# Designing an antibody against a KTSC domain

The target is a KTSC domain-containing protein from Hymenobacter, possibly one domain of a longer chain.

Target sequence: MIGLRVAQQPRSPREPRLSRQVVDSQLVIKKVKRRPIRSTSLKAVGYEADTLALEIEYRNGRVVRYTGVSEAVYQALLTVPGKALFVEQVLEGSGYEREQVR

The site is a helical surface bordered by loops. The binder is an antibody Fv, numbered sequentially along each chain. Every structure and outcome here is computed, so effects on binding are predictions and not measurements.

Starting design: VH: EVQLVESGPALVKPTQTLTLTCSFSGFSLSAPGTMVSWIRQPPGKALEWLALIGYIAGKDYITYSSSLKTRLTISKDTSKSQVVLTMTNMDPVDTATYYCARERFYRDLDSGIFDLWGRGTLVTVSS VL: QPVLTQPPSASGTPGQRVTISCSGSSSNFARTDVSWYQQVPGTAPKLLIYGNNKRPSGVPDRFSGSKSATSASLAISGLQSEDEADYYCAALEDIDTAIMVFGGGTKLTVL

Predicted starting complex, target first:
């Protein structure tokens, strides 16, 4: 696991493990809902506070998920211009657990 | 007292590297949407934005002007509440008053705003 | 890269209304907000208008601003001698990199 050297808040006591388990009746998958953003490089972003998951959708259809992202970081992404630069410098630079999910 | 103060050499020779320090008080780069920028103004001429630095969840957020980015480096010293600008290969046309300013960003505004300025420091580039 | 164009000078007499324009040549200008700065000679600039038309605390209501897709305007009504200054607009050059640009400035003379 790439260590996170950036300070981040302790995780909620709620475990996100339910998204992986198959239970008696149905698999409950918590999807990150993405919304369009104003950027020439990015198409949409989404955040799920319960799992601390931030997703970036690129215009070529790629989707990258970062895990362990605080809501403060998500709000900063929404606040500052230069969304693609923010992804490069803050998200990629912070060592978040990262997964290309599409 | 909320302020920014620029410091650095008044005279620099051509080809030398300029280092300017912005010492600020009364606010933090950790505050949401709060950054420090450098702006310069040659005597009798227009304002020119140079660079900004912010600090978001332990990471620097940095942008440079398109025309000067190969000559500029901006950094911070968190322990001293300082921002440092370095500009390489100085030339007489770089003679200007250099300002640091607080740049604020808000979710409902599509721009930064410079709501607090230092008094500026004149840097003359001459042989 | 886009340039913000201002007239180099403007003038008026006390009590008149004066406007100062700021024109953007790029499609990015339509998507950005403008701020205005007043610089009295020998001093640092100060924020006068932000978000196209909003005044910070302490700025008289005779200063107002507006913006269209291609132009922004600063209006000064009831012109006073202390309004003699340089005025600059500022906006994002590029929303992808957070680069700001200033207009060339307008020197306002009160006759």
């Amino acid at each position: 696991m790439i260590g996170l050297r950036v300070a981040q808040q302790p995780r909620s006591p709620r475990e996100p493990r339910l998204s992986r388990q198959v239970v008696d009746s149905q698999l409950v998958i918590k999807k990150v809902k993405r919304r369009p953003i104003r950027s020439t490089s990015l198409k949409a972003v989404g955040y799920e506070a319960d799992t601390l998951a931030l997703e970036i959708e690129y215009r070529n259809g790629r989707v990258v998920r970062y895990t362990g992202v605080s809501e403060a970081v998500y709000q900063a992404l929404l606040t500052v211009p230069g969304k693609a630069l923010f992804v490069e410098q803050v998200l990629e630079g912070s060592g978040y657990e990262r997964e290309q999910v599409r | 007292e909320v302020q920014l103060v620029e410091s650095g050499p008044a005279l620099v020779k051509p080809t030398q590297t300029l280092t300017l320090t912005c010492s600020f008080s009364g606010f933090s780069l950790s505050a949401p949407g709060t950054m420090v920028s450098w702006i310069r103004q040659p005597p009798g001429k227009a304002l020119e934005w140079l660079a900004l630095i912010g600090y978001i969840a332990g990471k620097d957020y940095i942008t440079y002007s398109s025309s000067l980015k190969t000559r500029l480096t901006i950094s911070k010293d968190t322990s001293k509440s300082q921002v440092v600008l370095t500009m390489t290969n100085m030339d007489p046309v770089d003679t200007a008053t250099y300002y640091c300013a607080r740049e604020r960003f808000y979710r409902d505004l599509d721009s930064g705003i410079f709501d607090l300025w230092g008094r500026g420091t004149l840097v003359t580039v001459s042989s | 890269q886009p340039v913000l164009t201002q007239p180099p000078s403007a003038s008026g007499t006390p009590g008149q209304r004066v406007t100062i324009s700021c024109s953007g040549s790029s499609s990015n200008f339509a998507r950005t907000d403008v701020s205005w700065y007043q610089q009295v000679p020998g001093t640092a600039p100060k924020l006068l208008i932000y978000g196209n038309n909003k005044r910070p605390s302490g700025v008289p209501d005779r200063f107002s601003g507006s913006k269209s897709a291609t132009s922004a305007s600063l209006a000064i009504s009831g012109l006073q001698s202390e309004d003699e200054a340089d005025y600059y607009c500022a906006a994002l050059e590029d929303i992808d990199t957070a680069i700001m640009v200033f207009g060339g400035g307008t020197k306002l003379t009160v006759l």

Each candidate is made from, and compared with, the best design so far, called the baseline.

## The CDR loops and the target's Ser39–Thr40 loop

How does a candidate fare with heavy-chain Lys59 to Leu, Asp60 to Thr and Tyr106 to Phe, plus light-chain Asp96 to Glu?

Result: It scores below the baseline and is dropped. Leu59 packs against target Val90 but cannot make lysine's hydrogen bond to the Gly93 backbone, and heavy-chain Tyr61 loses its bond to target Gly82. Glu96 still bonds to target Ser39 and Thr40, while positions 60 and 106 stay peripheral. The lost hydrogen bonds may be the cost.

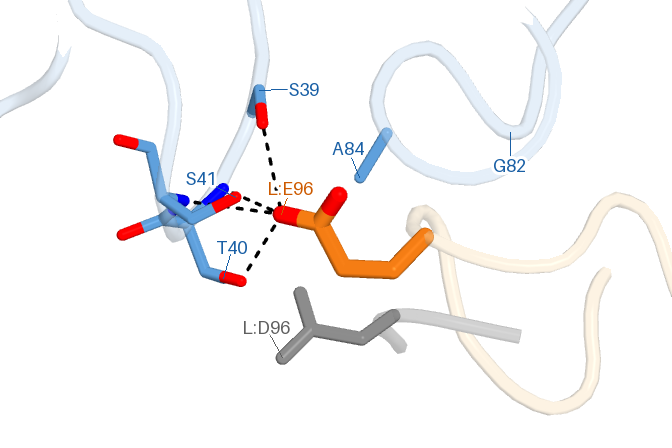
Light-chain Asp96 to Glu near target Ser39, Thr40 and Ser41, with the old side chain gray, the new one orange and the target's residues blue. Here and below, any dashes link polar atoms that lie close in one sampled model; the text counts only contacts that most of the models share.

What about heavy-chain Arg107 to Ser with light-chain Asp96 to Phe?

Result: This pair scores far below the baseline. Ser107 gives up arginine's hydrogen bond to target Gln75 and its packing on Leu78. Phenylalanine cannot reproduce aspartate's bonds to target Ser39 and Thr40, and it lies against target Tyr58 and Arg62 in a different pose. Both residues may have helped orient the antibody.

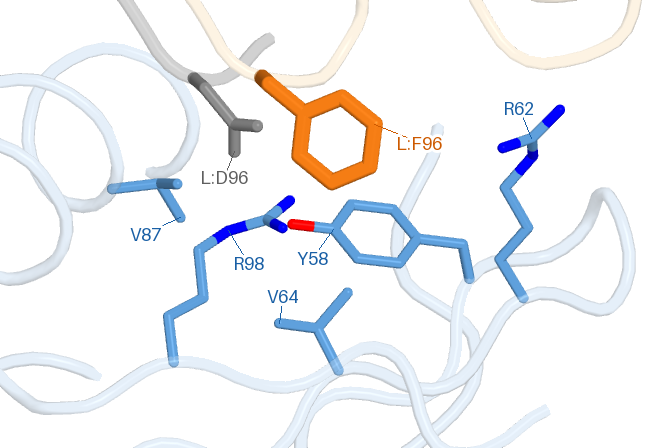
Light-chain Asp96 to Phe with target Tyr58 and Arg62, the old binder overlaid on the new pose.

## The heavy chain along the helices

What follows from heavy-chain Ile56 to Ala, Ala57 to Leu, Arg107 to Asn and Asp110 to Glu?

Result: The candidate scores far below the baseline. Ile56 in CDR-H2 covers target Ala76, Phe86 and Val90, a nonpolar patch that alanine hardly reaches. Asn107 lacks the bond to target Gln75, and the pose shifts. New packing by Leu57 on target Val73 and Ala76, and by Glu110 on Arg38, apparently does not compensate.

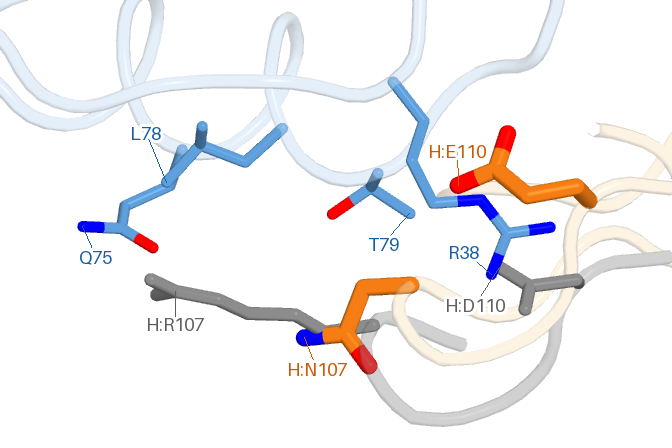
Heavy-chain Arg107 to Asn and Asp110 to Glu beside target Arg38, Gln75, Leu78 and Thr79.

How do heavy-chain Ala57 to Glu and Arg107 to Glu compare?

Result: They score above the baseline, and both are carried forward. Glu57 reaches farther than alanine and packs on target Ala72 and Val73. Glu107 in CDR-H3 keeps the contact with target Leu78, trading the Gln75 bond for a salt bridge to Arg35 and a backbone hydrogen bond to Arg38. An acid suits this basic loop, though either substitution could account for the gain.

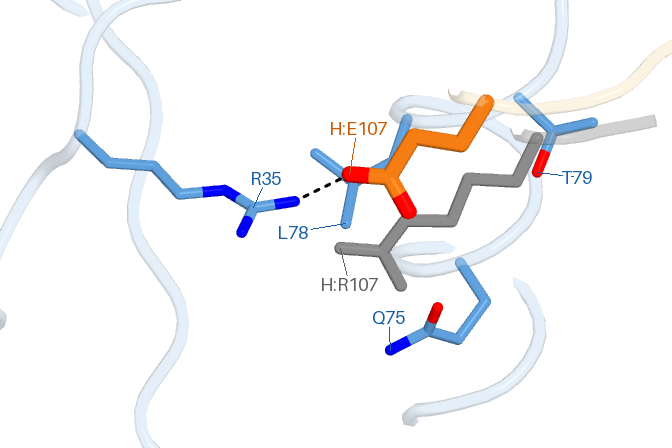
Heavy-chain Arg107 to Glu among target Arg35, Gln75 and Leu78.

What happens with heavy-chain Glu57 to Ile, Tyr61 to Arg, Tyr106 to Gly and Asp110 to Asn?

Result: This combination scores far below the baseline. The Tyr61 ring in CDR-H2 lies against target Val80, Leu85, Phe86, Gln89 and Val90, whereas charged, flexible arginine only grazes the area. That is a plausible cause, but Asn110 also loses a salt bridge to target Arg38. Ile57 packs on target Val73 and Ala76, and Gly106 stays marginal.

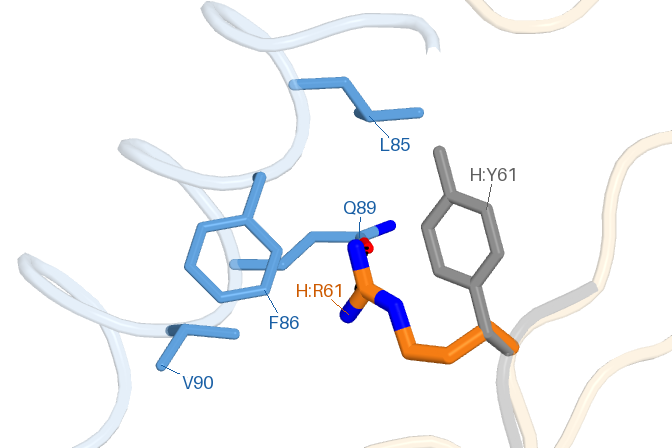
Heavy-chain Tyr61 to Arg near target Leu85, Phe86, Gln89 and Val90, the old binder overlaid on the new pose.

## Around target Arg38 and Pro81

Where does a candidate land with heavy-chain Tyr55 to Asp and Asp110 to Ala, plus light-chain Arg31 to Leu and Ile95 to Pro?

Result: It scores above the baseline and replaces it. Pro95 in CDR-L3 packs on target Arg38, Ser39 and Thr40, adding a backbone bond with Lys83 to the one with Gly82. Leu31 packs on target Thr40 and removes a positive charge near the basic loop. Ala110 gives up its salt bridge to target Arg38, but light-chain Asp33 forms one. Position 55 makes no steady contact either way. The closer light-chain fit may explain the gain.

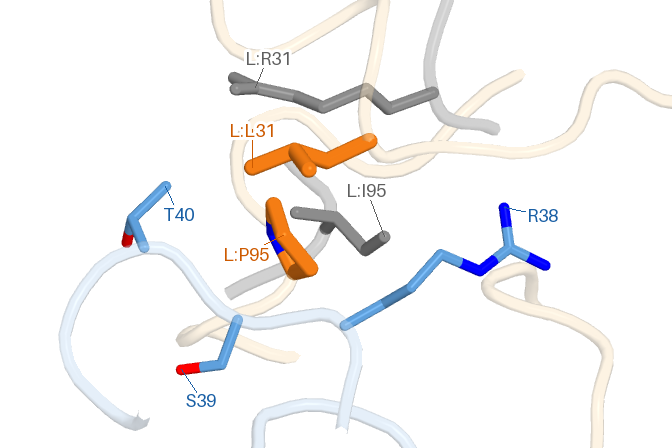
Light-chain Ile95 to Pro and Arg31 to Leu beside target Arg38, Ser39 and Thr40.

What comes of heavy-chain Met35 to Gly with Phe105 to Trp?

Result: The pair scores above the baseline, and both are kept. Gly35 in CDR-H1 gives up methionine's contact with target Val80. The larger Trp105 ring takes that contact over while still covering target Thr79 and Pro81. Glycine may make room for tryptophan, although neither is tested alone.

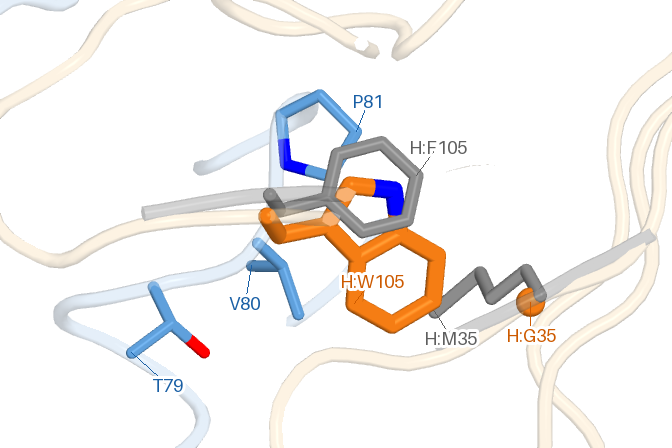
Heavy-chain Phe105 to Trp and Met35 to Gly at target Thr79, Val80 and Pro81.

Do heavy-chain Asp60 to Ile and Asp108 to Leu make a difference?

Result: The candidate scores level with the baseline, which stays. Position 60 only brushes target Gln89 in either form. Leu108 loses the salt bridge to target Arg35 but keeps its backbone bond to Arg38, so that bridge appears dispensable.

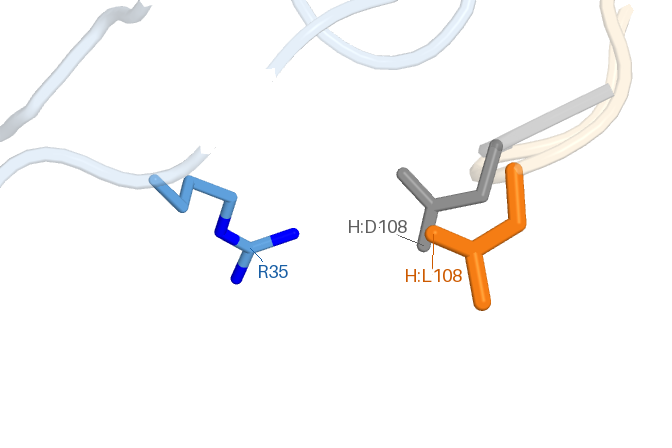
Heavy-chain Asp108 to Leu beside target Arg35.

How about heavy-chain Gly33 to Leu with Ala110 to Trp?

Result: These score below the baseline. Leu33 adds packing on target Ala76 and Thr79, and Trp110 spreads over Ile37, Arg38 and Lys83. However, heavy-chain Asp108 and light-chain Leu31 both lose their backbone bonds to target Arg38. The added bulk may disturb the existing fit.

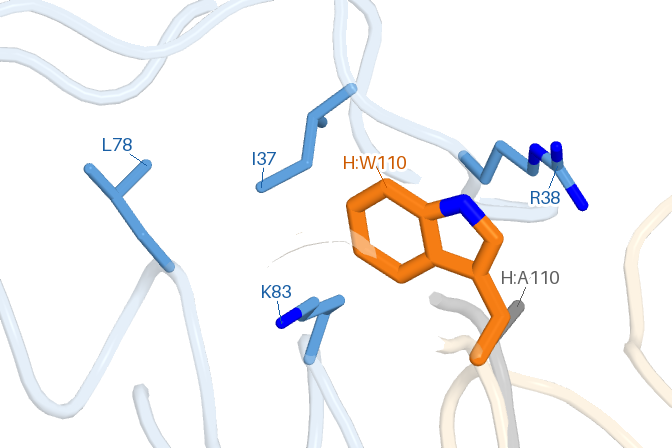
Heavy-chain Ala110 to Trp among target Ile37, Arg38 and Lys83.

What is the effect of heavy-chain Leu52 to Val with light-chain Leu31 to Ile?

Result: They score about the same as the baseline and are not kept. Position 52 goes from skimming target Pro81 to no steady contact, and Ile31 loses the backbone bond to target Arg38. These conservative changes at the rim seem tolerated.

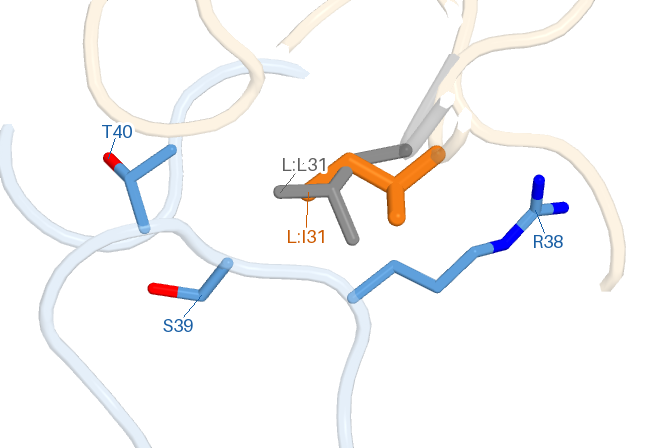
Light-chain Leu31 to Ile near target Arg38, Ser39 and Thr40.

## CDR-L3 and the heavy-chain contacts

How does heavy-chain Glu57 to Ala fare alongside light-chain Asp94 to Asn?

Result: The candidate scores on a par with the baseline, which is retained. Asn94 packs on and bonds to target Thr40 just as aspartate does, suggesting that no charge is needed there. Ala57 loses its packing on target Ala72 and Val73 at no evident cost.

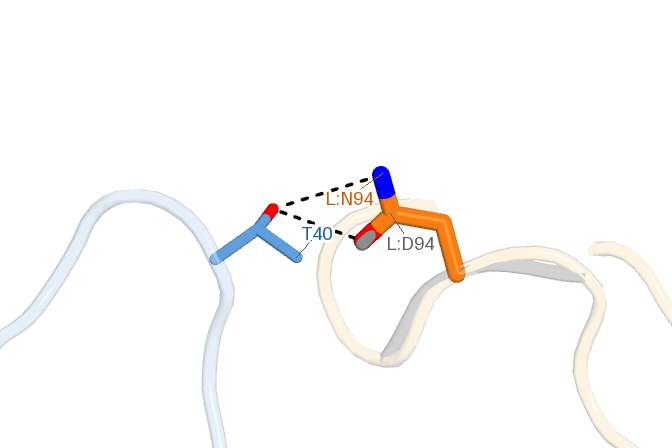
Light-chain Asp94 to Asn at target Thr40, the old binder overlaid on the new pose.

What do heavy-chain Tyr61 to Trp and light-chain Asp96 to Arg do?

Result: Together they score far below the baseline. By now Asp96 bonds to target Ser39, Thr40 and Ser41, and its backbone pairs with Ala84 and Leu85. Arginine, longer and oppositely charged, loses this whole network. Trp61 still packs on target Val80 and Phe86 but loses Pro81, Leu85 and the bond to Gly82. Either loss could be responsible.

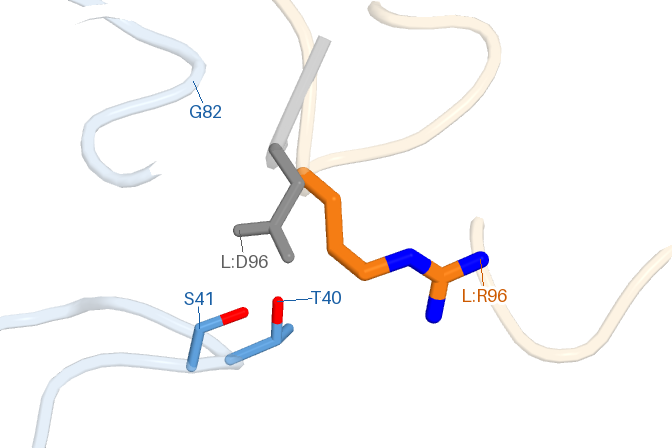
Light-chain Asp96 to Arg near target Thr40, Ser41 and Gly82, the old binder overlaid on the new pose.

And heavy-chain Trp105 to Ile with light-chain Asp94 to Gln?

Result: This candidate scores far below the baseline. Ile105 still touches target Thr79, Val80 and Pro81, and Gln94 keeps the bond to Thr40 while losing its packing there. Isoleucine may cover the surface less fully than a ring, but the contacts do not explain so large a drop.

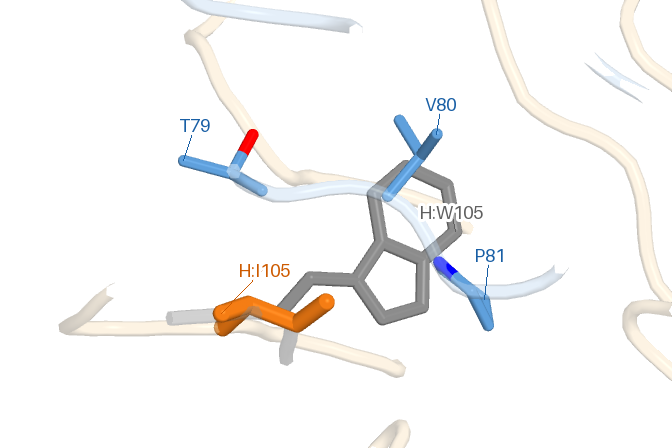
Heavy-chain Trp105 to Ile against target Thr79, Val80 and Pro81.

Where do heavy-chain Tyr61 to Asn and Glu107 to Asp leave the design?

Result: It scores far below the baseline. No reliable pose emerges, so new contacts cannot be read. Asparagine lacks the ring that covers target Val80, Pro81, Leu85 and Phe86, and aspartate has less reach toward Arg35 and Leu78. The missing ring is a likely contributor.

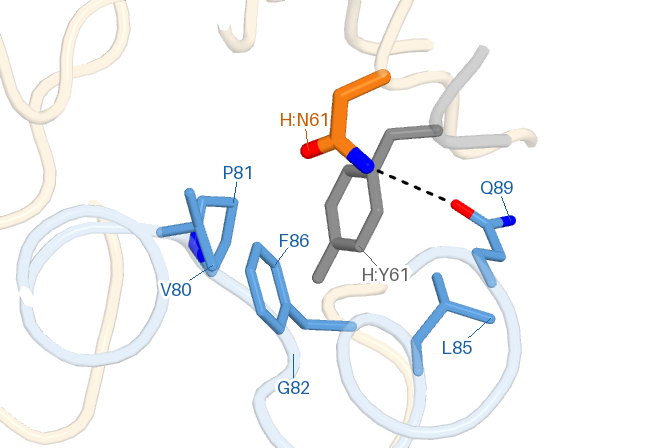
Heavy-chain Tyr61 to Asn with target Val80, Pro81, Gly82, Leu85 and Phe86.

## CDR-H3 between target Arg35 and Gln75

What happens with heavy-chain Glu57 to Ser and Glu107 to Arg?

Result: The pair scores even with the baseline and is set aside. Ser57 makes only glancing contact with target Val73. Arg107 exchanges the Arg35 salt bridge for the earlier bond to target Gln75 and still packs on Leu78. In this setting, either long side chain seems to serve.

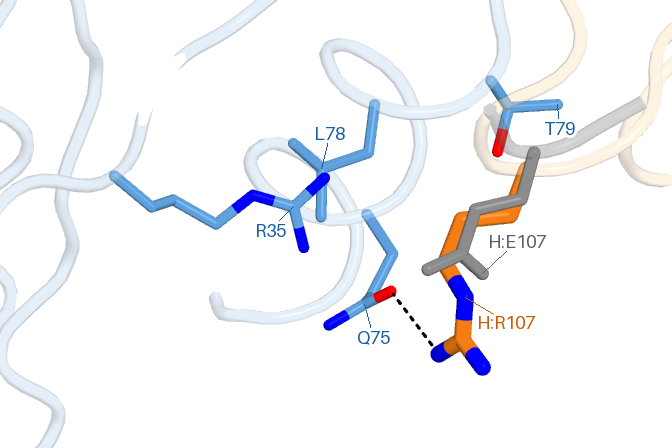
Heavy-chain Glu107 to Arg among target Arg35, Gln75 and Leu78.

What about heavy-chain Glu103 to Asp, Tyr106 to His, Glu107 to Arg and Asp108 to Asn?

Result: The candidate scores about level with the baseline, which stands. Both salt bridges to target Arg35 disappear, and Arg107 brings a like charge close to it. Still, Arg107 contacts target Gln75 and Leu78, and Asn108 keeps the backbone bond to Arg38. Positions 103 and 106 have little contact to lose. Pairing with target Arg35 appears optional.

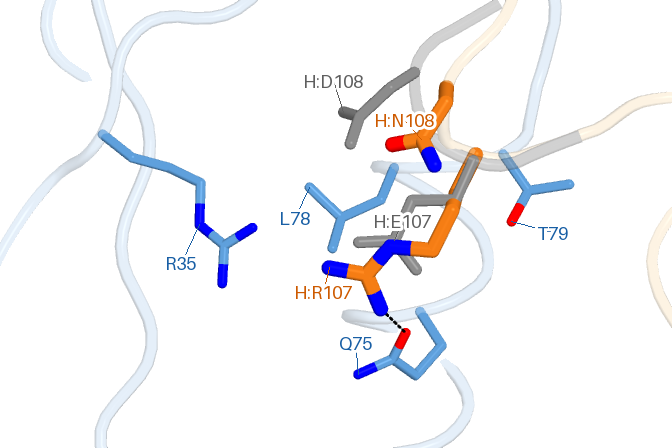
Heavy-chain Glu107 to Arg and Asp108 to Asn near target Arg35, Gln75 and Leu78.

## The whole interface

The best design scores far above the start and has a confidently predicted interface. It carries heavy-chain Met35 to Gly, Tyr55 to Asp, Ala57 to Glu, Phe105 to Trp, Arg107 to Glu and Asp110 to Ala, with light-chain Arg31 to Leu and Ile95 to Pro.

Final design: VH: EVQLVESGPALVKPTQTLTLTCSFSGFSLSAPGTGVSWIRQPPGKALEWLALIGDIEGKDYITYSSSLKTRLTISKDTSKSQVVLTMTNMDPVDTATYYCARERWYEDLASGIFDLWGRGTLVTVSS VL: QPVLTQPPSASGTPGQRVTISCSGSSSNFALTDVSWYQQVPGTAPKLLIYGNNKRPSGVPDRFSGSKSATSASLAISGLQSEDEADYYCAALEDPDTAIMVFGGGTKLTVL

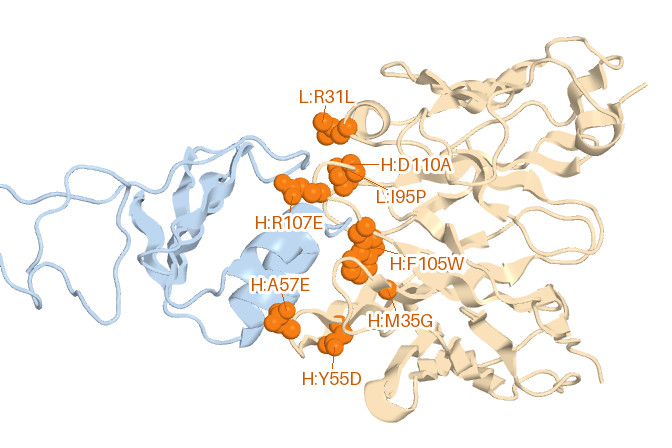
The final complex, with the target pale blue, the binder pale orange and side chains that differ from the start as orange spheres.

Because the substitutions come in groups, each position's role is an inference. The predictions favor nonpolar cover for the target's surface from Ala76 to Val90: heavy-chain isoleucine at 56, tyrosine at 61 and a large ring at 105, paired with glycine at 35. Heavy-chain Lys59 adds a bond to target Gly93, and position 107 suits a long side chain, Glu or Arg, resting on target Leu78.

At the target's Arg38–Ser41 loop, they favor light-chain proline at 95, aspartate at 96, Asp or Asn at 94 and Leu or Ile at 31, with Asp33 pairing with target Arg38.

They disfavor replacing heavy-chain Tyr61 or light-chain Asp96, shrinking heavy-chain 56, 105 or 107, and adding bulk at heavy-chain 33 and 110 together. Extra contacts alone do not make a better predicted binder.